The starting design is a nanobody of 115 residues, modelled against a DUF2383 domain-containing protein from Xanthocytophaga. It lies across a helical surface of the target and a neighbouring loop. All structures and binding outcomes described here are computed predictions, not measurements.

Target sequence, which may be one domain of the protein: MDNLRKYHTSLNRLLLAQMYRTEAYKKASEGTIDIKLKRLFKDNARIGKKFIEDISLMINPLMIAETEDTDLPTHYQRTWEALPDILFGESKNTVLDQYLAGENLSFQLYTEVLNSETEFPELVRDVLLSQKEIIRYTIEEMKEMKVSKLNLFFRKFTQLRRFFIQRRIQFQ

Starting nanobody: EVQLVESGGGLVQTGDSLRLSCAASGSTISKYTMAWFRQAPGKQRELVARVLPMGFTNYADFAKVRFTISRDTAKQTVYLQMSSLRPEDTAVYYCAVGRFNKEYWGQGTQVTVSS

Residues are numbered sequentially along each chain, not by an antibody scheme. The nanobody's CDR2 covers the helices: L52 rests on target M19, M54 on target M19, Y20 and E23, and F56 on target M19, T22 and I52. Binder R50 hydrogen-bonds to the backbone of target S56 and lies against target I64, while binder N58 also hydrogen-bonds to S56. Framework K64 forms a salt bridge with target E53. On the target's loop, L62 is surrounded by binder F37, E103 and W105.

Each candidate is made from, and compared with, the best design so far, called the working design.

## Candidate 1: position 99

Substituting R to Y at position 99, in CDR3, lowers predicted affinity. The arginine only grazes target E66, and with tyrosine the model finds no reliable placement for the binder. An aromatic ring may fit poorly beside this part of the loop.

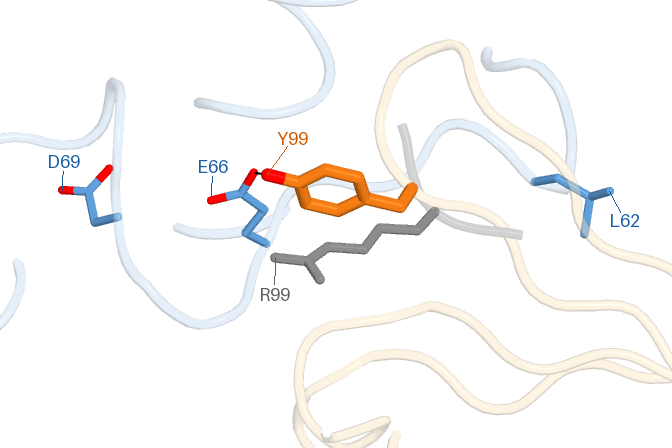
R to Y at position 99 near target L62, E66 and D69, with the old side chain in gray, the new one in orange and target residues in blue. The close-ups each come from a single predicted structure, whose polar contacts are dashed; some don't hold up in repeat predictions, and the text doesn't count them.

## Candidate 2: position 103

With E to F at position 103, also in CDR3, predicted affinity is lower. Binder E103 lies against target L62, so a hydrophobic replacement looks reasonable, but the variant's binding geometry is uncertain. A rigid ring may be unable to sit where the flexible glutamate does.

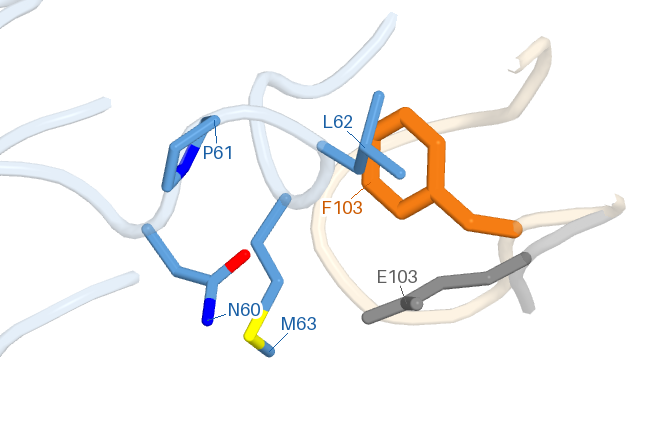
E to F at position 103, overlaid on the working design's pose, with target N60, P61, L62 and M63.

## Candidate 3: positions 31 and 35

This candidate combines K to R at position 31 with A to Y at position 35, and its predicted affinity is lower. Neither original CDR1 residue touches the target consistently, and the variant has no dependable pose. Tyrosine in place of alanine could cause crowding, but the two effects cannot be separated.

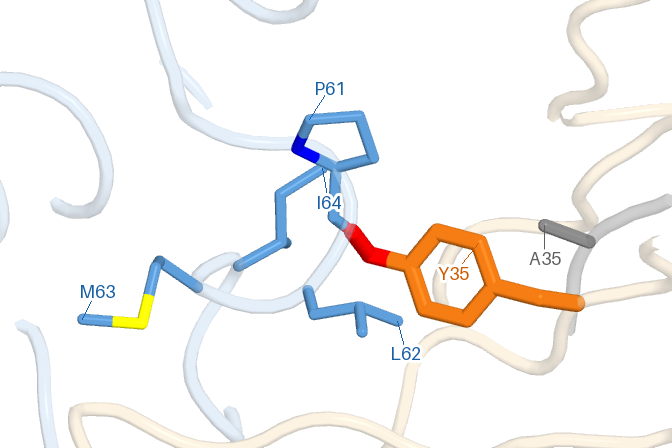
A to Y at position 35, with target P61, L62, M63 and I64.

## Candidate 4: position 96

Predicted affinity falls with A to S at position 96, at the base of CDR3. The alanine has no stable contact with the target, and the serine variant cannot be placed with confidence. The contacts do not explain why an added hydroxyl matters.

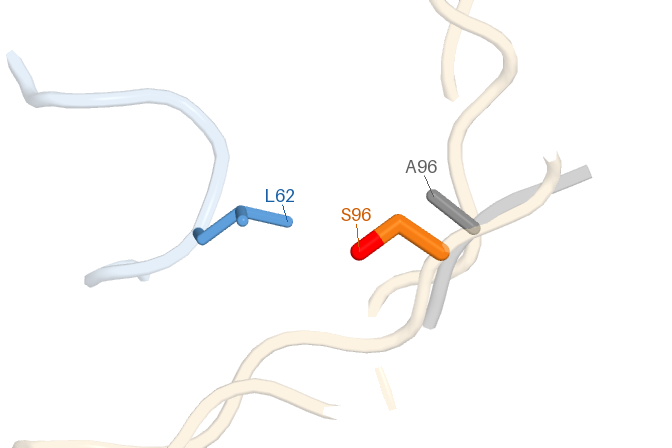
A to S at position 96, with target L62.

## Candidate 5: positions 50 and 99

Pairing R to K at position 50 with R to F at position 99 gives lower predicted affinity. Binder R50 engages target S56 and I64, whereas R99 just reaches target E66. The new contacts are uncertain. Lysine keeps the charge but lacks arginine's broad hydrogen-bonding group, and phenylalanine again puts a ring at 99. Either could be responsible.

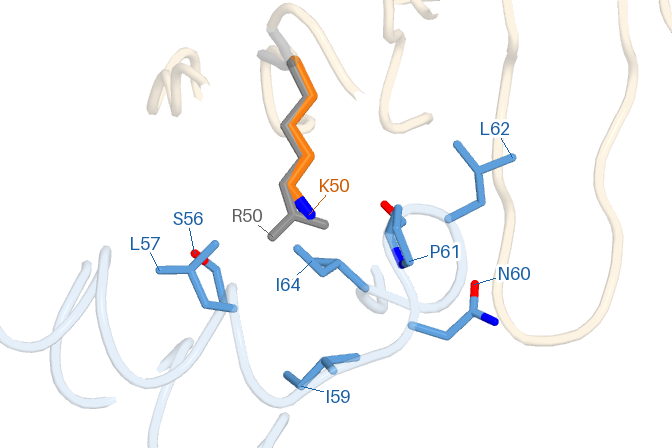
R to K at position 50, overlaid on the working design's pose, with target S56, L57, P61, L62 and I64 among the residues drawn.

## Candidate 6: positions 32 and 98

Together, Y to F at position 32 and G to S at position 98 leave predicted affinity about the same. In CDR1, F32 rests against target E66, which the tyrosine only brushed. In CDR3, S98 contacts target L62 and hydrogen-bonds to its backbone, where glycine hardly touched it. However, the salt bridge from binder K64 to target E53 disappears, and gains and losses may cancel. The starting sequence remains the working design.

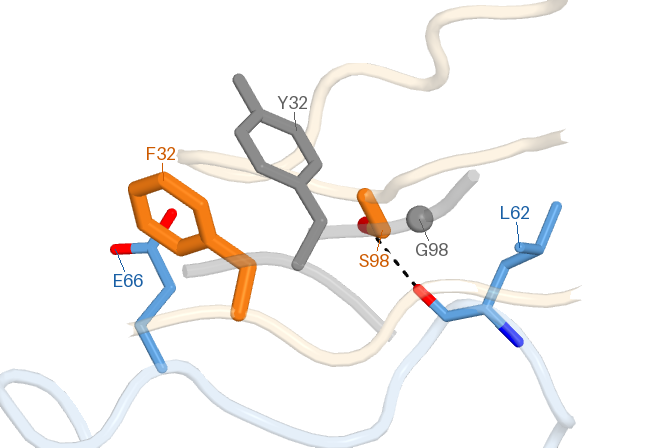
G to S at position 98 and Y to F at position 32, with target L62 and E66.

## Candidate 7: position 99

Substituting R to N at position 99 raises predicted affinity. A marginal contact with target E66 gives way to a hydrogen bond between the backbones of binder N99 and target L62. Because this bond uses main-chain atoms, the side chain probably helps indirectly: compact asparagine may let CDR3 approach the loop in a way that arginine and the aromatic residues do not. The gain comes despite loss of the salt bridge between binder K64 and target E53. N99 enters the working design.

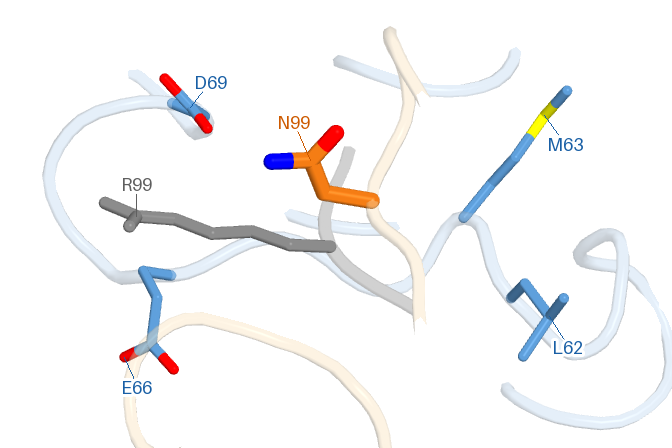
R to N at position 99, with target L62, M63, E66 and D69.

## Candidate 8: position 54

With M to A at position 54, in CDR2, predicted affinity is much lower. The methionine spreads across target M19, Y20 and E23, and without it the model settles on no clear binding arrangement. Alanine's methyl group is probably too short to cover this largely nonpolar patch of helix.

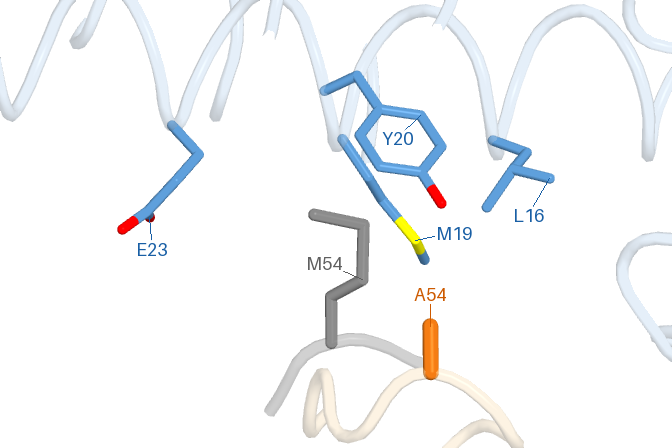
M to A at position 54, with target L16, M19, Y20 and E23.

## Candidate 9: position 58

Predicted affinity drops sharply with N to R at position 58. This CDR2 asparagine hydrogen-bonds to target S56, while the arginine variant yields no trustworthy pose. Nearby target E53 might seem to invite a positive charge, but the site may lack room for so long a side chain.

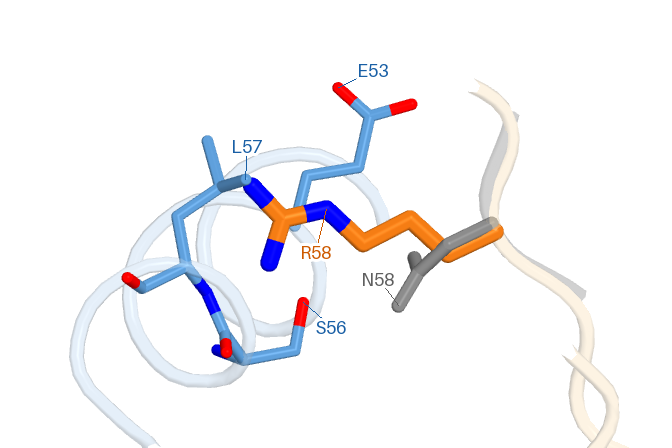
N to R at position 58, overlaid on the working design's pose, with target E53, S56 and L57.

## Candidate 10: position 102

After K to R at position 102, predicted affinity is essentially unchanged. Neither residue makes a lasting contact with the target from this CDR3 position, and the charge is conserved, which plausibly accounts for the result. The working design keeps its lysine.

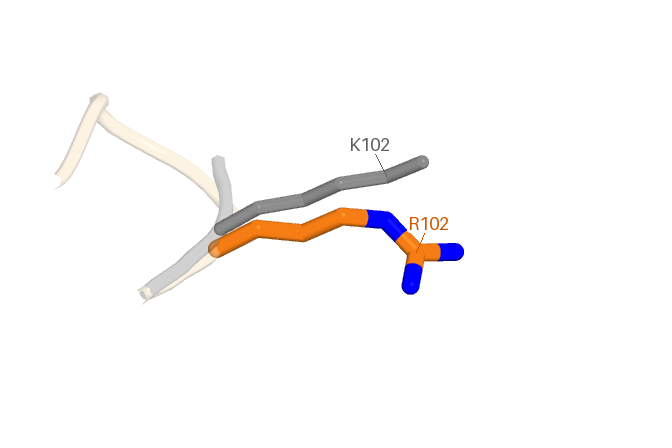
K to R at position 102, with no target residue close enough to be drawn.

## Candidate 11: position 100

Substituting F to L at position 100, in CDR3, gives much higher predicted affinity. The phenylalanine contacts target R5, H8 and M63. Leucine keeps M63, leaves the other two and meets target A65, while binder T33 gains a contact with target I64. The smaller, branched side chain appears to suit the loop's nonpolar residues and may let the binder seat more closely against them. L100 joins N99 in the working design.

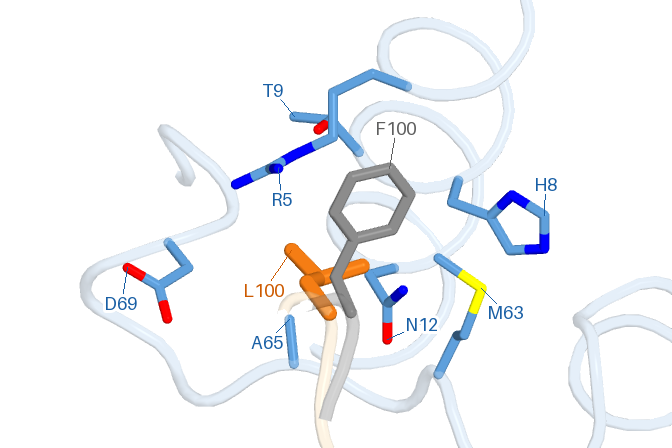
F to L at position 100, with target residues including R5, H8, M63 and A65.

## Candidate 12: position 31

Predicted affinity is lower with K to P at position 31. Proline sits against target E66, which the lysine only skimmed, but binder R50 loses its packing against target P61. Proline restricts the backbone and removes a positive charge near a glutamate, and either change could outweigh the closer local contact.

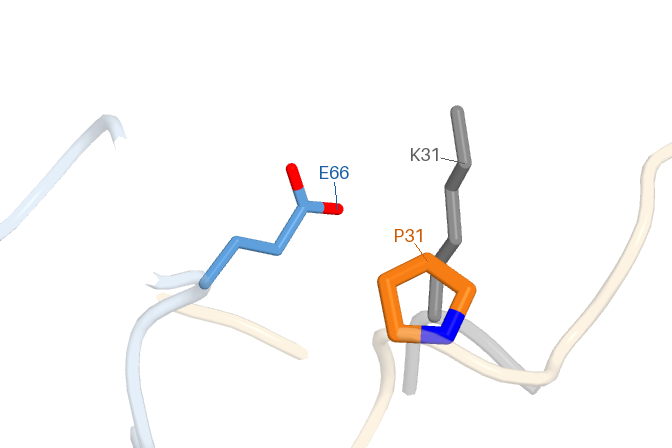
K to P at position 31, with target E66.

## Candidate 13: positions 31 and 97

Combining K to L at position 31 with V to R at position 97 makes predicted affinity far lower. Binder K31 and V97 have only glancing contacts, with target E66 and L62 respectively, and the variant's placement is unresolved. The pair removes a positive charge near an acidic residue and adds one near a hydrophobic residue. Both may be unfavorable, though neither is tested alone.

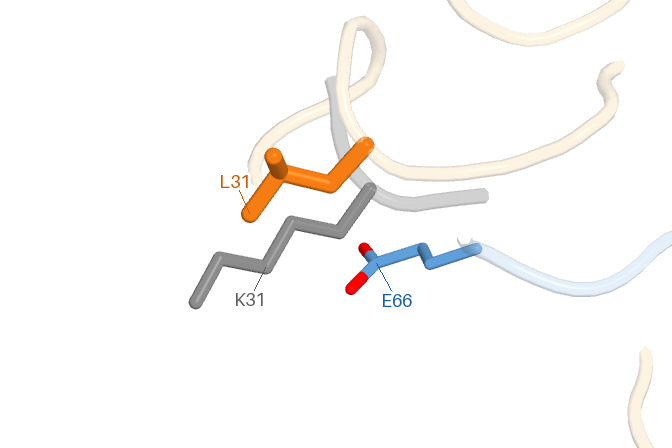
K to L at position 31, overlaid on the working design's pose, with target E66.

## Candidate 14: position 35

The substitution A to I at position 35 greatly lowers predicted affinity. Locally it looks helpful: alanine scarcely reaches target L62, whereas isoleucine contacts both P61 and L62. Hydrogen bonds also appear from binder R50 to target S56 and from binder N99 to target E66.

However, R50 loses its hydrogen bond to the backbone of target P61, binder P53 leaves target I64, and binder A96 loses the contact it has by now acquired with target L62. The extra bulk probably displaces the loop, a reading consistent with the tyrosine in candidate 3. Alanine stays.

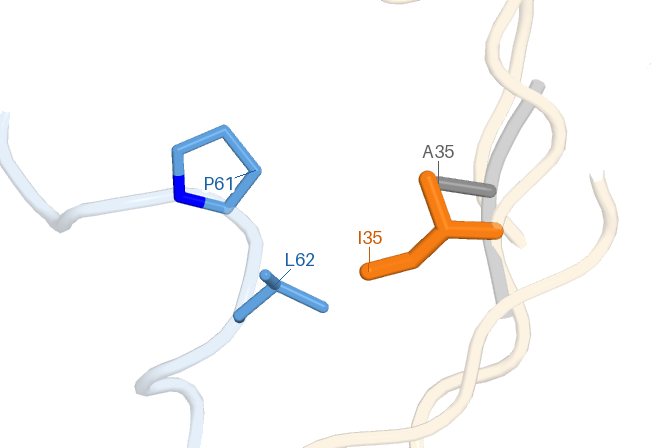
A to I at position 35, with target P61 and L62.

## Candidate 15: positions 33 and 58

With T to V at position 33 and N to T at position 58, predicted affinity is higher. Valine replaces threonine's hydroxyl with a methyl group, keeping the contact with target I64 and adding target L62. Binder T58 rests against target E53, in place of the asparagine's hydrogen bond to S56. Elsewhere, hydrogen bonds form from binder R50 to target S56 and from binder N99 to target E66, while one from binder N101 to target R5 is lost.

Valine plausibly suits the hydrophobic loop, and threonine stays compact where arginine did not, but neither substitution can be credited alone. The new hydrogen bonds also appear in candidate 14, so they do not ensure a gain. Both substitutions are carried forward.

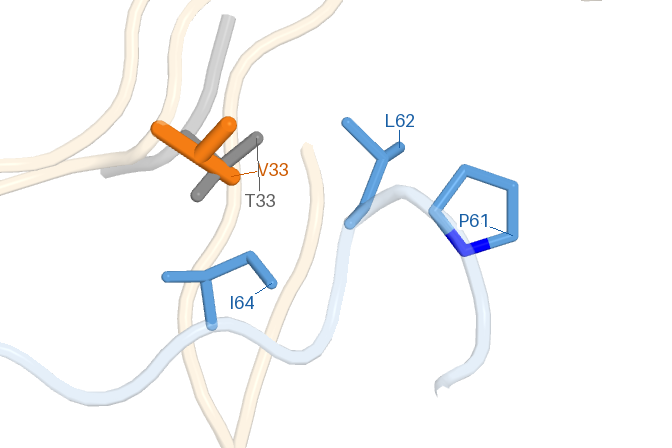
T to V at position 33, with target P61, L62 and I64.

## The resulting design

Candidate 15 is the best design overall, with much higher predicted affinity than the start. It carries T to V at position 33, N to T at position 58, R to N at position 99 and F to L at position 100, and its interface is modelled with confidence.

Final nanobody: EVQLVESGGGLVQTGDSLRLSCAASGSTISKYVMAWFRQAPGKQRELVARVLPMGFTTYADFAKVRFTISRDTAKQTVYLQMSSLRPEDTAVYYCAVGNLNKEYWGQGTQVTVSS

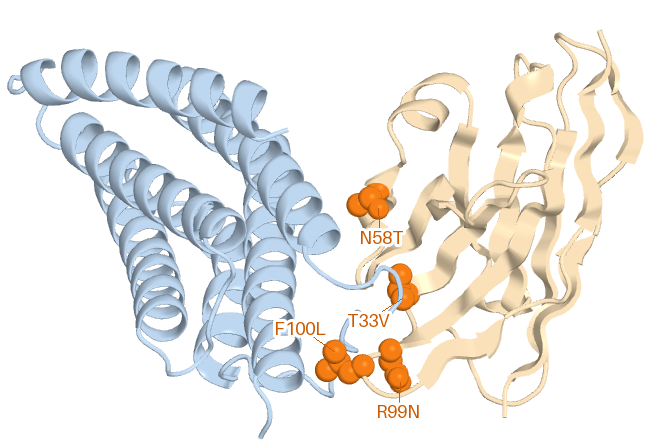
The whole final complex, with the target in pale blue, the binder in pale orange and the side chains that differ from the start as orange spheres.

## What the predictions favor

On the target's helices, the predictions favor substantial hydrophobic side chains around M19, supplied by binder L52, M54 and F56. Only M54 is tested directly, and shortening it to alanine is very costly. Binder R50 links the helical surface to the loop through hydrogen bonds to target S56 and P61, and position 58 suits a compact polar residue such as threonine or asparagine.

Along the target's loop from P61 to E66, the predictions favor a close fit by modestly sized side chains: asparagine at binder position 99, leucine at 100 and, in combination with T58, valine at 33. Binder F37, A96, E103 and W105 surround target L62, and alanine at 35 appears to leave that loop the room it needs.

The changes to avoid are added bulk at binder position 35, aromatic rings at 99, 100 or 103, serine at 96 and arginine at 58. K31, R50 and V97 are best retained, although much of that evidence comes from paired substitutions. A new contact is worth judging by what it does to the whole interface, since predicted affinity can fall when a local gain disturbs the binder's hold on the loop.